A lone arginine in an otherwise acidic loop was the most distinctive residue of the site studied here, on a bacterial metallopeptidase family protein. The binder was an antibody Fv, numbered sequentially along each chain. All structures and binding effects came from computation rather than experiment.

Target sequence: MAEDFEEQIRAALDLVPLDLAKGLENVVVVVEDEDPGDRDIFGSFHGVPLTERSSFGPSPPATITIYQRPLEEAFADPDELRREIRITVLHELAHYFGIDESRLGELGYE

Starting Fv: VH: EVKLQESGGGLVQPGGSLKLSCATSGFTFGDYYDYWVRQTPEKRLEWVAYIPDYSSLTYYPDTVKGRFTISRDNAKNTLYLQMSRLKSEDTAMYYCARREPYTDLNYWGQGTTVTVSS VL: DIVLTQSPSSLSASLGDTITITCHASQNVDDDFSWYQQKPGNIPKLLIYKASTLYTGVPSRFSGSGSGTGFTLTISSLQPEDIATYYCQQREMGRLTFGGGTKLEIK

Backbone model:
Amino acid sequence: MAEDFEEQIRAALDLVPLDLAKGLENVVVVVEDEDPGDRDIFGSFHGVPLTERSSFGPSPPATITIYQRPLEEAFADPDELRREIRITVLHELAHYFGIDESRLGELGYE
Amino acid sequence: EVKLQESGGGLVQPGGSLKLSCATSGFTFGDYYDYWVRQTPEKRLEWVAYIPDYSSLTYYPDTVKGRFTISRDNAKNTLYLQMSRLKSEDTAMYYCARREPYTDLNYWGQGTTVTVSS
Amino acid sequence: DIVLTQSPSSLSASLGDTITITCHASQNVDDDFSWYQQKPGNIPKLLIYKASTLYTGVPSRFSGSGSGTGFTLTISSLQPEDIATYYCQQREMGRLTFGGGTKLEIK
């Protein structure tokens, strides 16, 4: 279950267009069971967006967290779960790339 | 200066249909989780529909499942509640409500009244 | 389905009093628990979320406590503007349940 979940996250990251994919070098993606501060959210972003990085030195890695428990409890059907993991990953990447989620939607939600 | 404003309430006969709208304005870009909550004439609060920010999956209590549908049009900044096969027990003030992550329902509209009566 | 049993259903107290309202959940809800105030003729307003965190702008005389199945709202130094009905609420996977409400009157 956990390893299958992480493979689906990796598959979602592979959908990032090549011109954006270089920005992923400074992103850490982690899987957690849930966020105790809000057990209903599917993902979160922590860090400095790519567009706000300092030119005088490397920024710390940004962290995207994907929460396994709420996703699996909301989406019992495996195909729906896979789709929602992809949407969640891309949603959090929109925060990192500093782009509107509607623009990321043009990049291949669904 | 954020605002939620419901509309579309009214008097409907049992078995009828009604579509409520909730206009949202003044909200910044962010993650929002949207709800319809009704208040009965006895002043009880009842959740009737939920739509997460970035999912098309929708949630309902058994009392309205199959009869009510929540939807959201982000281009129009509008939340909807389609109600069908209305019953007298659906008579209530209907609120749209919204929460941000790490909070609970911190934004509420003024409500729109639905009366189901013959 | 999670049932919230809120008590008392009504309460009469004097200005300056400290009162408590309790809410019992039929199942463990951790700290995913909130309290709302609805003054007569007004919409509900969030007071407390995550069991004990005051929402922005809420006076410090309001406090919440509890976890699991038992929760308490405490209002100290009652003011005239505290005349309202108070509701507890739990949230589980986006699904909400509200308590039956406590109507507070001030003598």

The arginine, target R39, lay between D38 and D40 and formed salt bridges with light-chain D30, D31 and D32. The heavy chain met the same loop and reached the helices bearing target F75, E84 and H91.

## Round 1: light-chain E92W

With light-chain E92W, the complex was predicted to be less stable than that of the parent sequence, meaning the best design so far. This CDR-L3 glutamate had only grazed target D40, and tryptophan found no lasting partner. Light-chain M93 lost its backbone hydrogen bond to target D40, while light-chain D30 and heavy-chain F29 lost packing against target R39 and E101, respectively. The bulky ring may have unsettled the neighbouring loops.

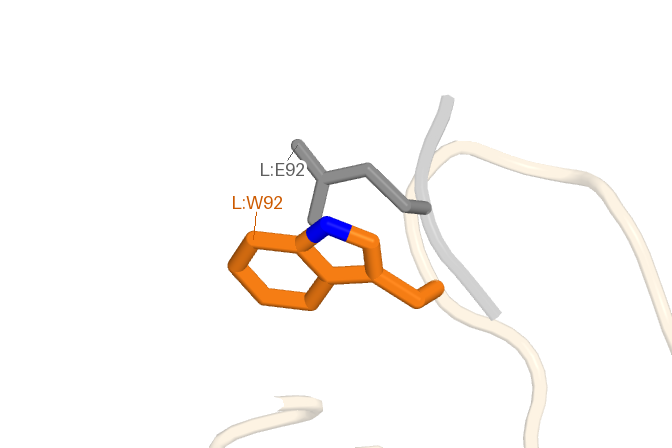
Light-chain E92W, with the old side chain in gray and the new in orange; target residues, blue in these close-ups, were too distant to be drawn. Here and below, any dashes link polar atoms that lie close in one sampled model; the text counts only contacts that most of the models share.

## Round 2: light-chain R91Y

Predicted affinity after light-chain R91Y stood below that of the parent sequence. The CDR-L3 arginine had formed salt bridges with target D38 and D40, which a neutral tyrosine could not replace. The variant could not be placed reliably, so the lost charge pairing was only a likely explanation.

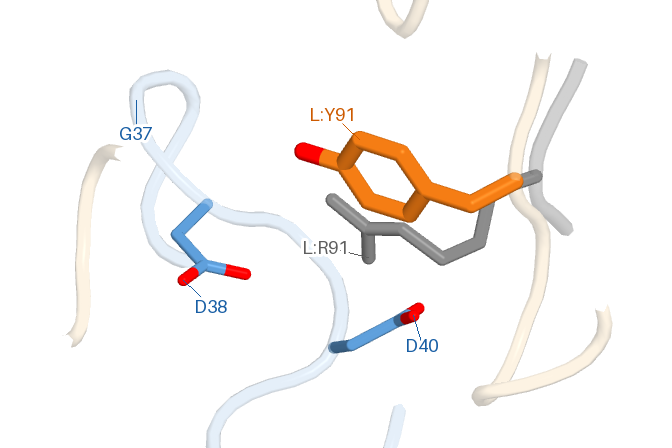
Light-chain R91Y beside target G37, D38 and D40.

## Round 3: heavy-chain P101G

The heavy-chain P101G variant was expected to bind far more weakly than the parent sequence. The CDR-H3 proline had only brushed target D38 and I41, too little to explain the drop, and the variant's binding mode was uncertain. Glycine may have made the loop too flexible.

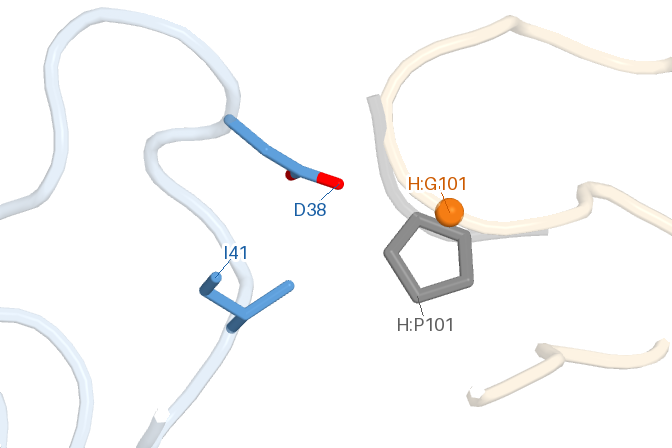
Heavy-chain P101G laid onto the earlier design's pose, with target D38 and I41.

## Round 4: heavy-chain P101R

Once the binder acquired heavy-chain P101R, the modelled complex became more stable. Where proline had made marginal contact, arginine lay against target I41, hydrogen-bonded to the G43 backbone and formed a salt bridge with E92. Its length and charge suited this acidic surface, although the swap did not establish which feature mattered. The variant became the parent sequence.

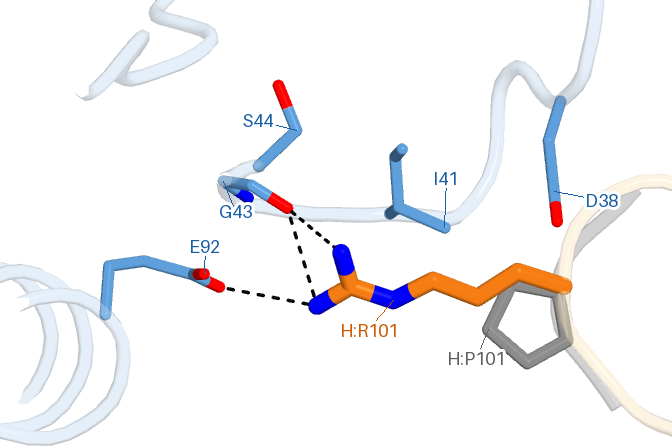
Heavy-chain P101R with target D38, I41, G43, S44 and E92.

## Round 5: heavy-chain S56A

Computed affinity after heavy-chain S56A stayed about level with that of the parent sequence. The CDR-H2 serine had hydrogen-bonded to target R83 and E84, whereas alanine made no persistent contact, and heavy-chain D31 lost its packing against target H91. These serine bonds apparently added little, perhaps because water could replace them. Serine was retained.

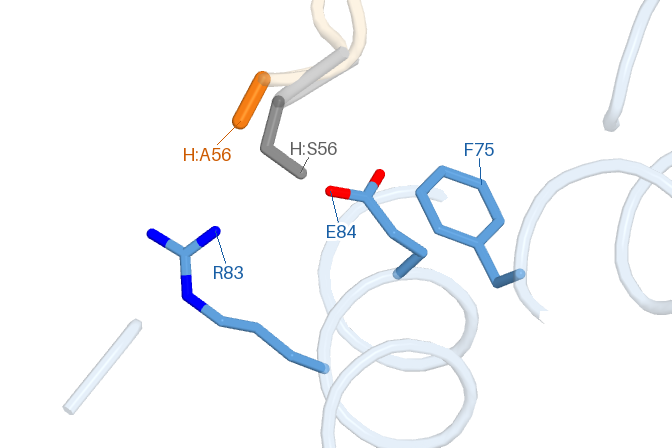
Heavy-chain S56A near target F75, R83 and E84.

## Round 6: heavy-chain R99K

The heavy-chain R99K variant was predicted to bind more weakly than the parent sequence. Arginine at this CDR-H3 position had paired with both target D38 and D40, but lysine reached only D38. Heavy-chain Y54 also lost contact with target T88. Charge alone seemed insufficient, probably because the broad guanidinium group spanned the aspartates better than an amine could.

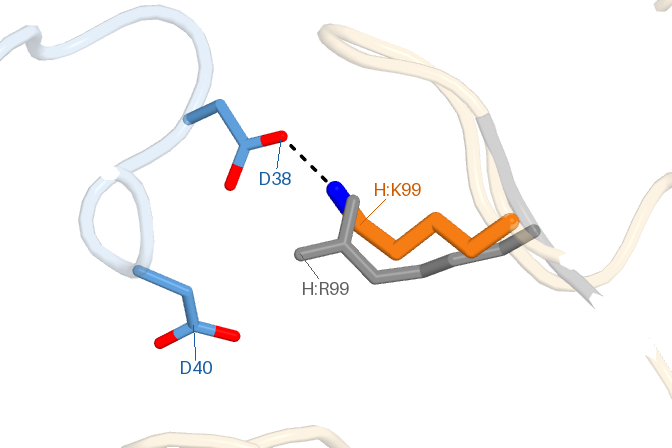
Heavy-chain R99K with target D38 and D40.

## Round 7: light-chain M93R

With light-chain M93R, the computed complex gained stability. The CDR-L3 methionine had rested against target P70, E73 and A74. Arginine kept the P70 contact and the backbone hydrogen bond to D40, adding salt bridges with E34 and E73 and a hydrogen bond to the R39 backbone. These gains apparently outweighed the nearby positive charge of target R69, and the swap was carried forward.

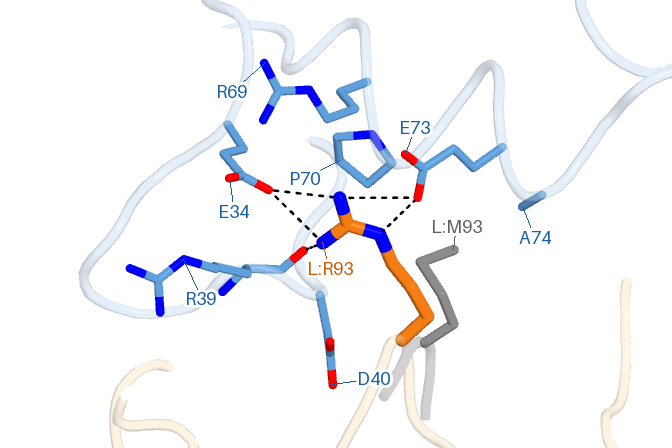
Light-chain M93R among target E34, R39, D40, R69, P70, E73 and A74.

## Round 8: light-chain R93F

Modelled affinity after light-chain R93F fell below that of the parent sequence. Phenylalanine lay against target P70 and E73 and preserved the backbone bond to D40, but gave up the salt bridges and the bond to the R39 backbone. Since methionine had also trailed arginine, this position seemed to reward charge pairing over hydrophobic packing.

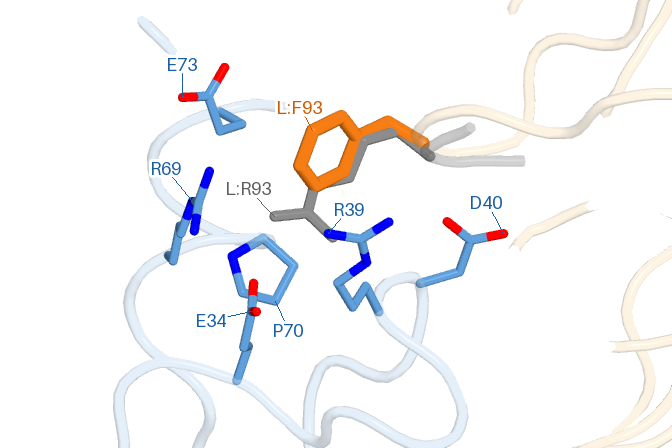
Light-chain R93F with target E34, R39, D40, R69, P70 and E73.

## Round 9: heavy-chain Y102L

The heavy-chain Y102L variant was expected to show far weaker binding than the parent sequence. The CDR-H3 tyrosine had hydrogen-bonded to target D35 and stretched across D35, G37, D38 and I41. Leucine kept only the G37 contact and a backbone hydrogen bond to D38, and light-chain D30 lost its salt bridge with target R39. The flat ring and its hydroxyl may both have mattered, as this swap removed them together.

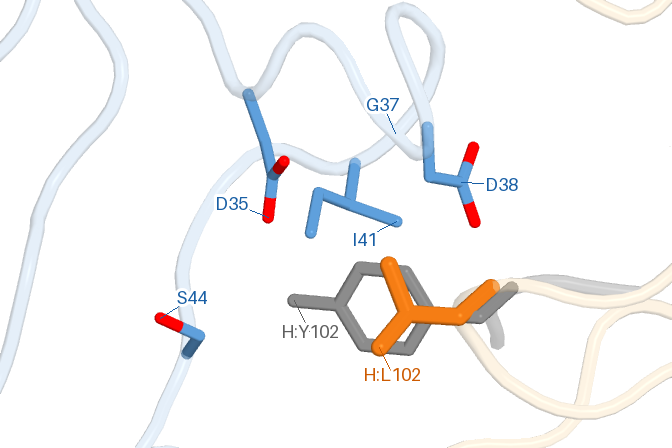
Heavy-chain Y102L with target D35, G37, D38, I41 and S44.

## Round 10: light-chain D32L

Once the binder acquired light-chain D32L, the complex was predicted to be far less stable. The CDR-L1 aspartate had formed a salt bridge with target R39, and the leucine variant yielded no dependable binding geometry. A hydrocarbon side chain presumably left the arginine's charge poorly satisfied, despite the remaining aspartates.

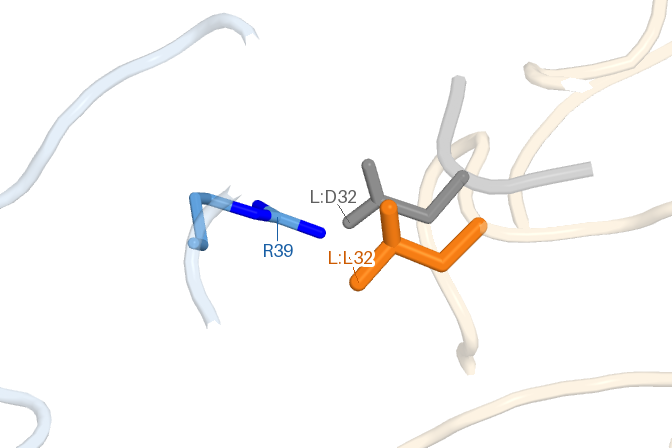
Light-chain D32L beside target R39.

## Round 11: heavy-chain L57H

Predicted affinity after heavy-chain L57H remained close to that of the parent sequence. The CDR-H2 leucine had touched target A74 and F75, while histidine touched only F75. This small hydrophobic patch seemed to accept either side chain, and leucine stayed.

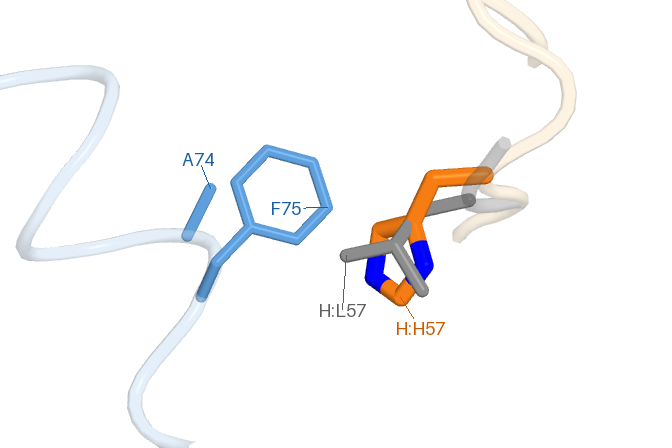
Heavy-chain L57H near target A74 and F75.

## Round 12: light-chain D30W

The light-chain D30W variant was computed to bind about as well as the parent sequence. Tryptophan kept this CDR-L1 position against target R39 but lost the salt bridge. Heavy-chain D31 also no longer sat close to the like charge of target E92. Either that relief or the ring's contact with arginine may have compensated, but the swap was not adopted.

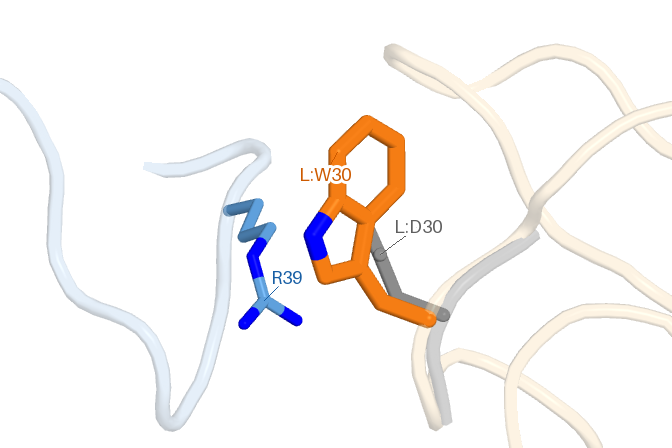
Light-chain D30W beside target R39.

## Round 13: heavy-chain P52M

With heavy-chain P52M, the modelled complex was more stable. The CDR-H2 proline had made no consistent contact, whereas methionine reached target F42. A long, flexible, nonpolar side chain suits an aromatic ring, and this added packing plausibly accounted for the gain. The variant became the parent sequence.

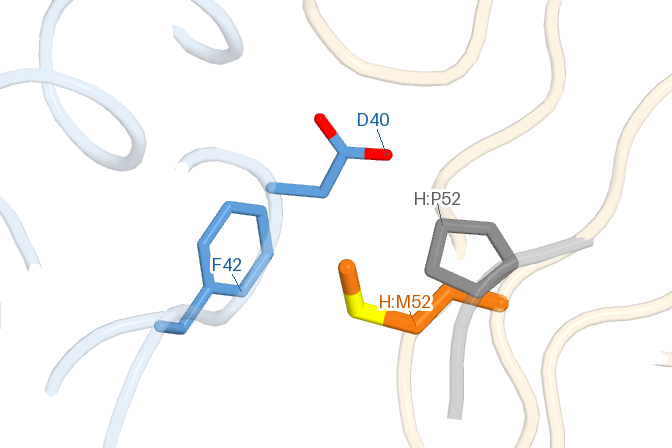
Heavy-chain P52M with target D40 and F42.

## Round 14: heavy-chain Y33F

Expected affinity after heavy-chain Y33F was roughly that of the parent sequence. The CDR-H1 tyrosine had only skimmed target I41, and phenylalanine settled against it. Neither the hydroxyl nor the closer contact appeared to matter much, and tyrosine was kept.

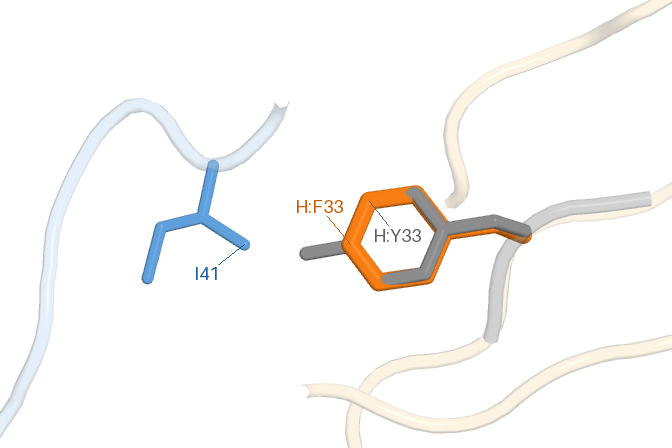
Heavy-chain Y33F beside target I41.

## Round 15: heavy-chain R101N

The heavy-chain R101N variant was predicted to bind on par with the parent sequence. Asparagine gave up the arginine's interactions with target I41, G43 and E92, making only slight contact with D38 and I41. The contacts did not explain this tolerance, which cast doubt on the salt bridge as the source of the gain in round 4. A non-proline backbone bearing a polar side chain may have been enough. Arginine was retained.

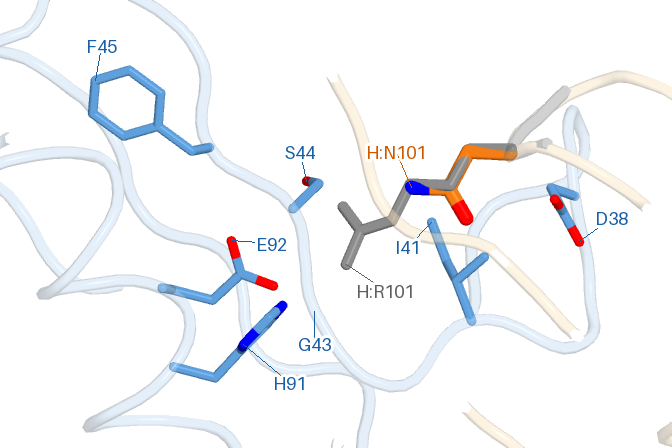
Heavy-chain R101N with target D38, I41, G43, S44, F45, H91 and E92.

## Round 16: heavy-chain Y33N

Once the binder acquired heavy-chain Y33N, the computed complex was about as stable as before. Asparagine lost the tyrosine's faint contact with target I41. Heavy-chain S56 also lost its backbone bond to target E84, and light-chain R91 its salt bridge with target D38, with no evident cost. As in round 14, this position seemed to contribute little, and the parent sequence was unchanged.

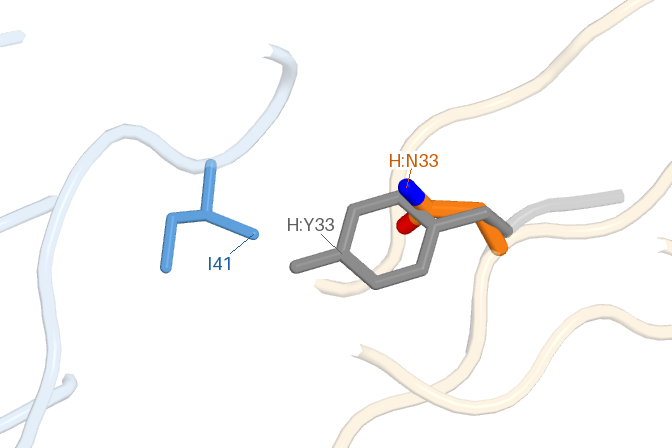
Heavy-chain Y33N near target I41.

## Resulting design and site preferences

The best design combined heavy-chain P52M/P101R with light-chain M93R. It was predicted to bind far better than the starting Fv, through a confidently modelled interface.

Final Fv: VH: EVKLQESGGGLVQPGGSLKLSCATSGFTFGDYYDYWVRQTPEKRLEWVAYIMDYSSLTYYPDTVKGRFTISRDNAKNTLYLQMSRLKSEDTAMYYCARRERYTDLNYWGQGTTVTVSS VL: DIVLTQSPSSLSASLGDTITITCHASQNVDDDFSWYQQKPGNIPKLLIYKASTLYTGVPSRFSGSGSGTGFTLTISSLQPEDIATYYCQQRERGRLTFGGGTKLEIK

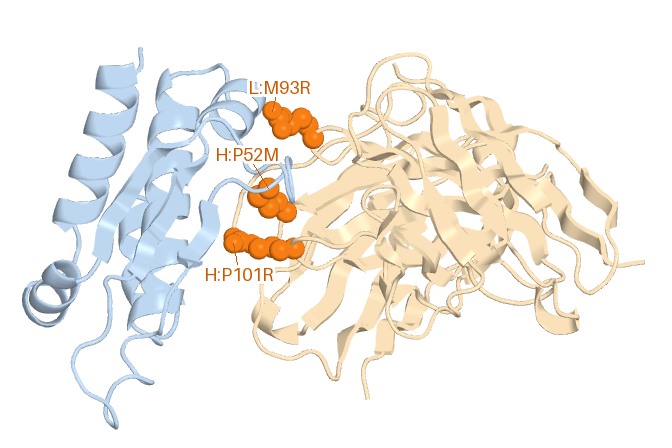
The whole final complex, with the target in pale blue, the binder in pale orange and side chains that differ from the start as orange spheres.

The predictions favored a binder that matched the charges in and around the target's acidic loop. They called for aspartate at light-chain 32 against target R39, arginines at light-chain 91 and heavy-chain 99 against target D38 and D40, and arginine at light-chain 93 between target E34 and E73. They also favored tyrosine at heavy-chain 102 across the loop, methionine at heavy-chain 52 against target F42, and arginine or asparagine at heavy-chain 101. Heavy-chain 33, 56 and 57 and light-chain 30 tolerated the swaps tried.

The largest predicted losses came from leucine at light-chain 32 or heavy-chain 102 and from glycine at heavy-chain 101. The predictions also argued against aromatic residues at light-chain 91 to 93, and against lysine at heavy-chain 99, where arginine could engage both target aspartates.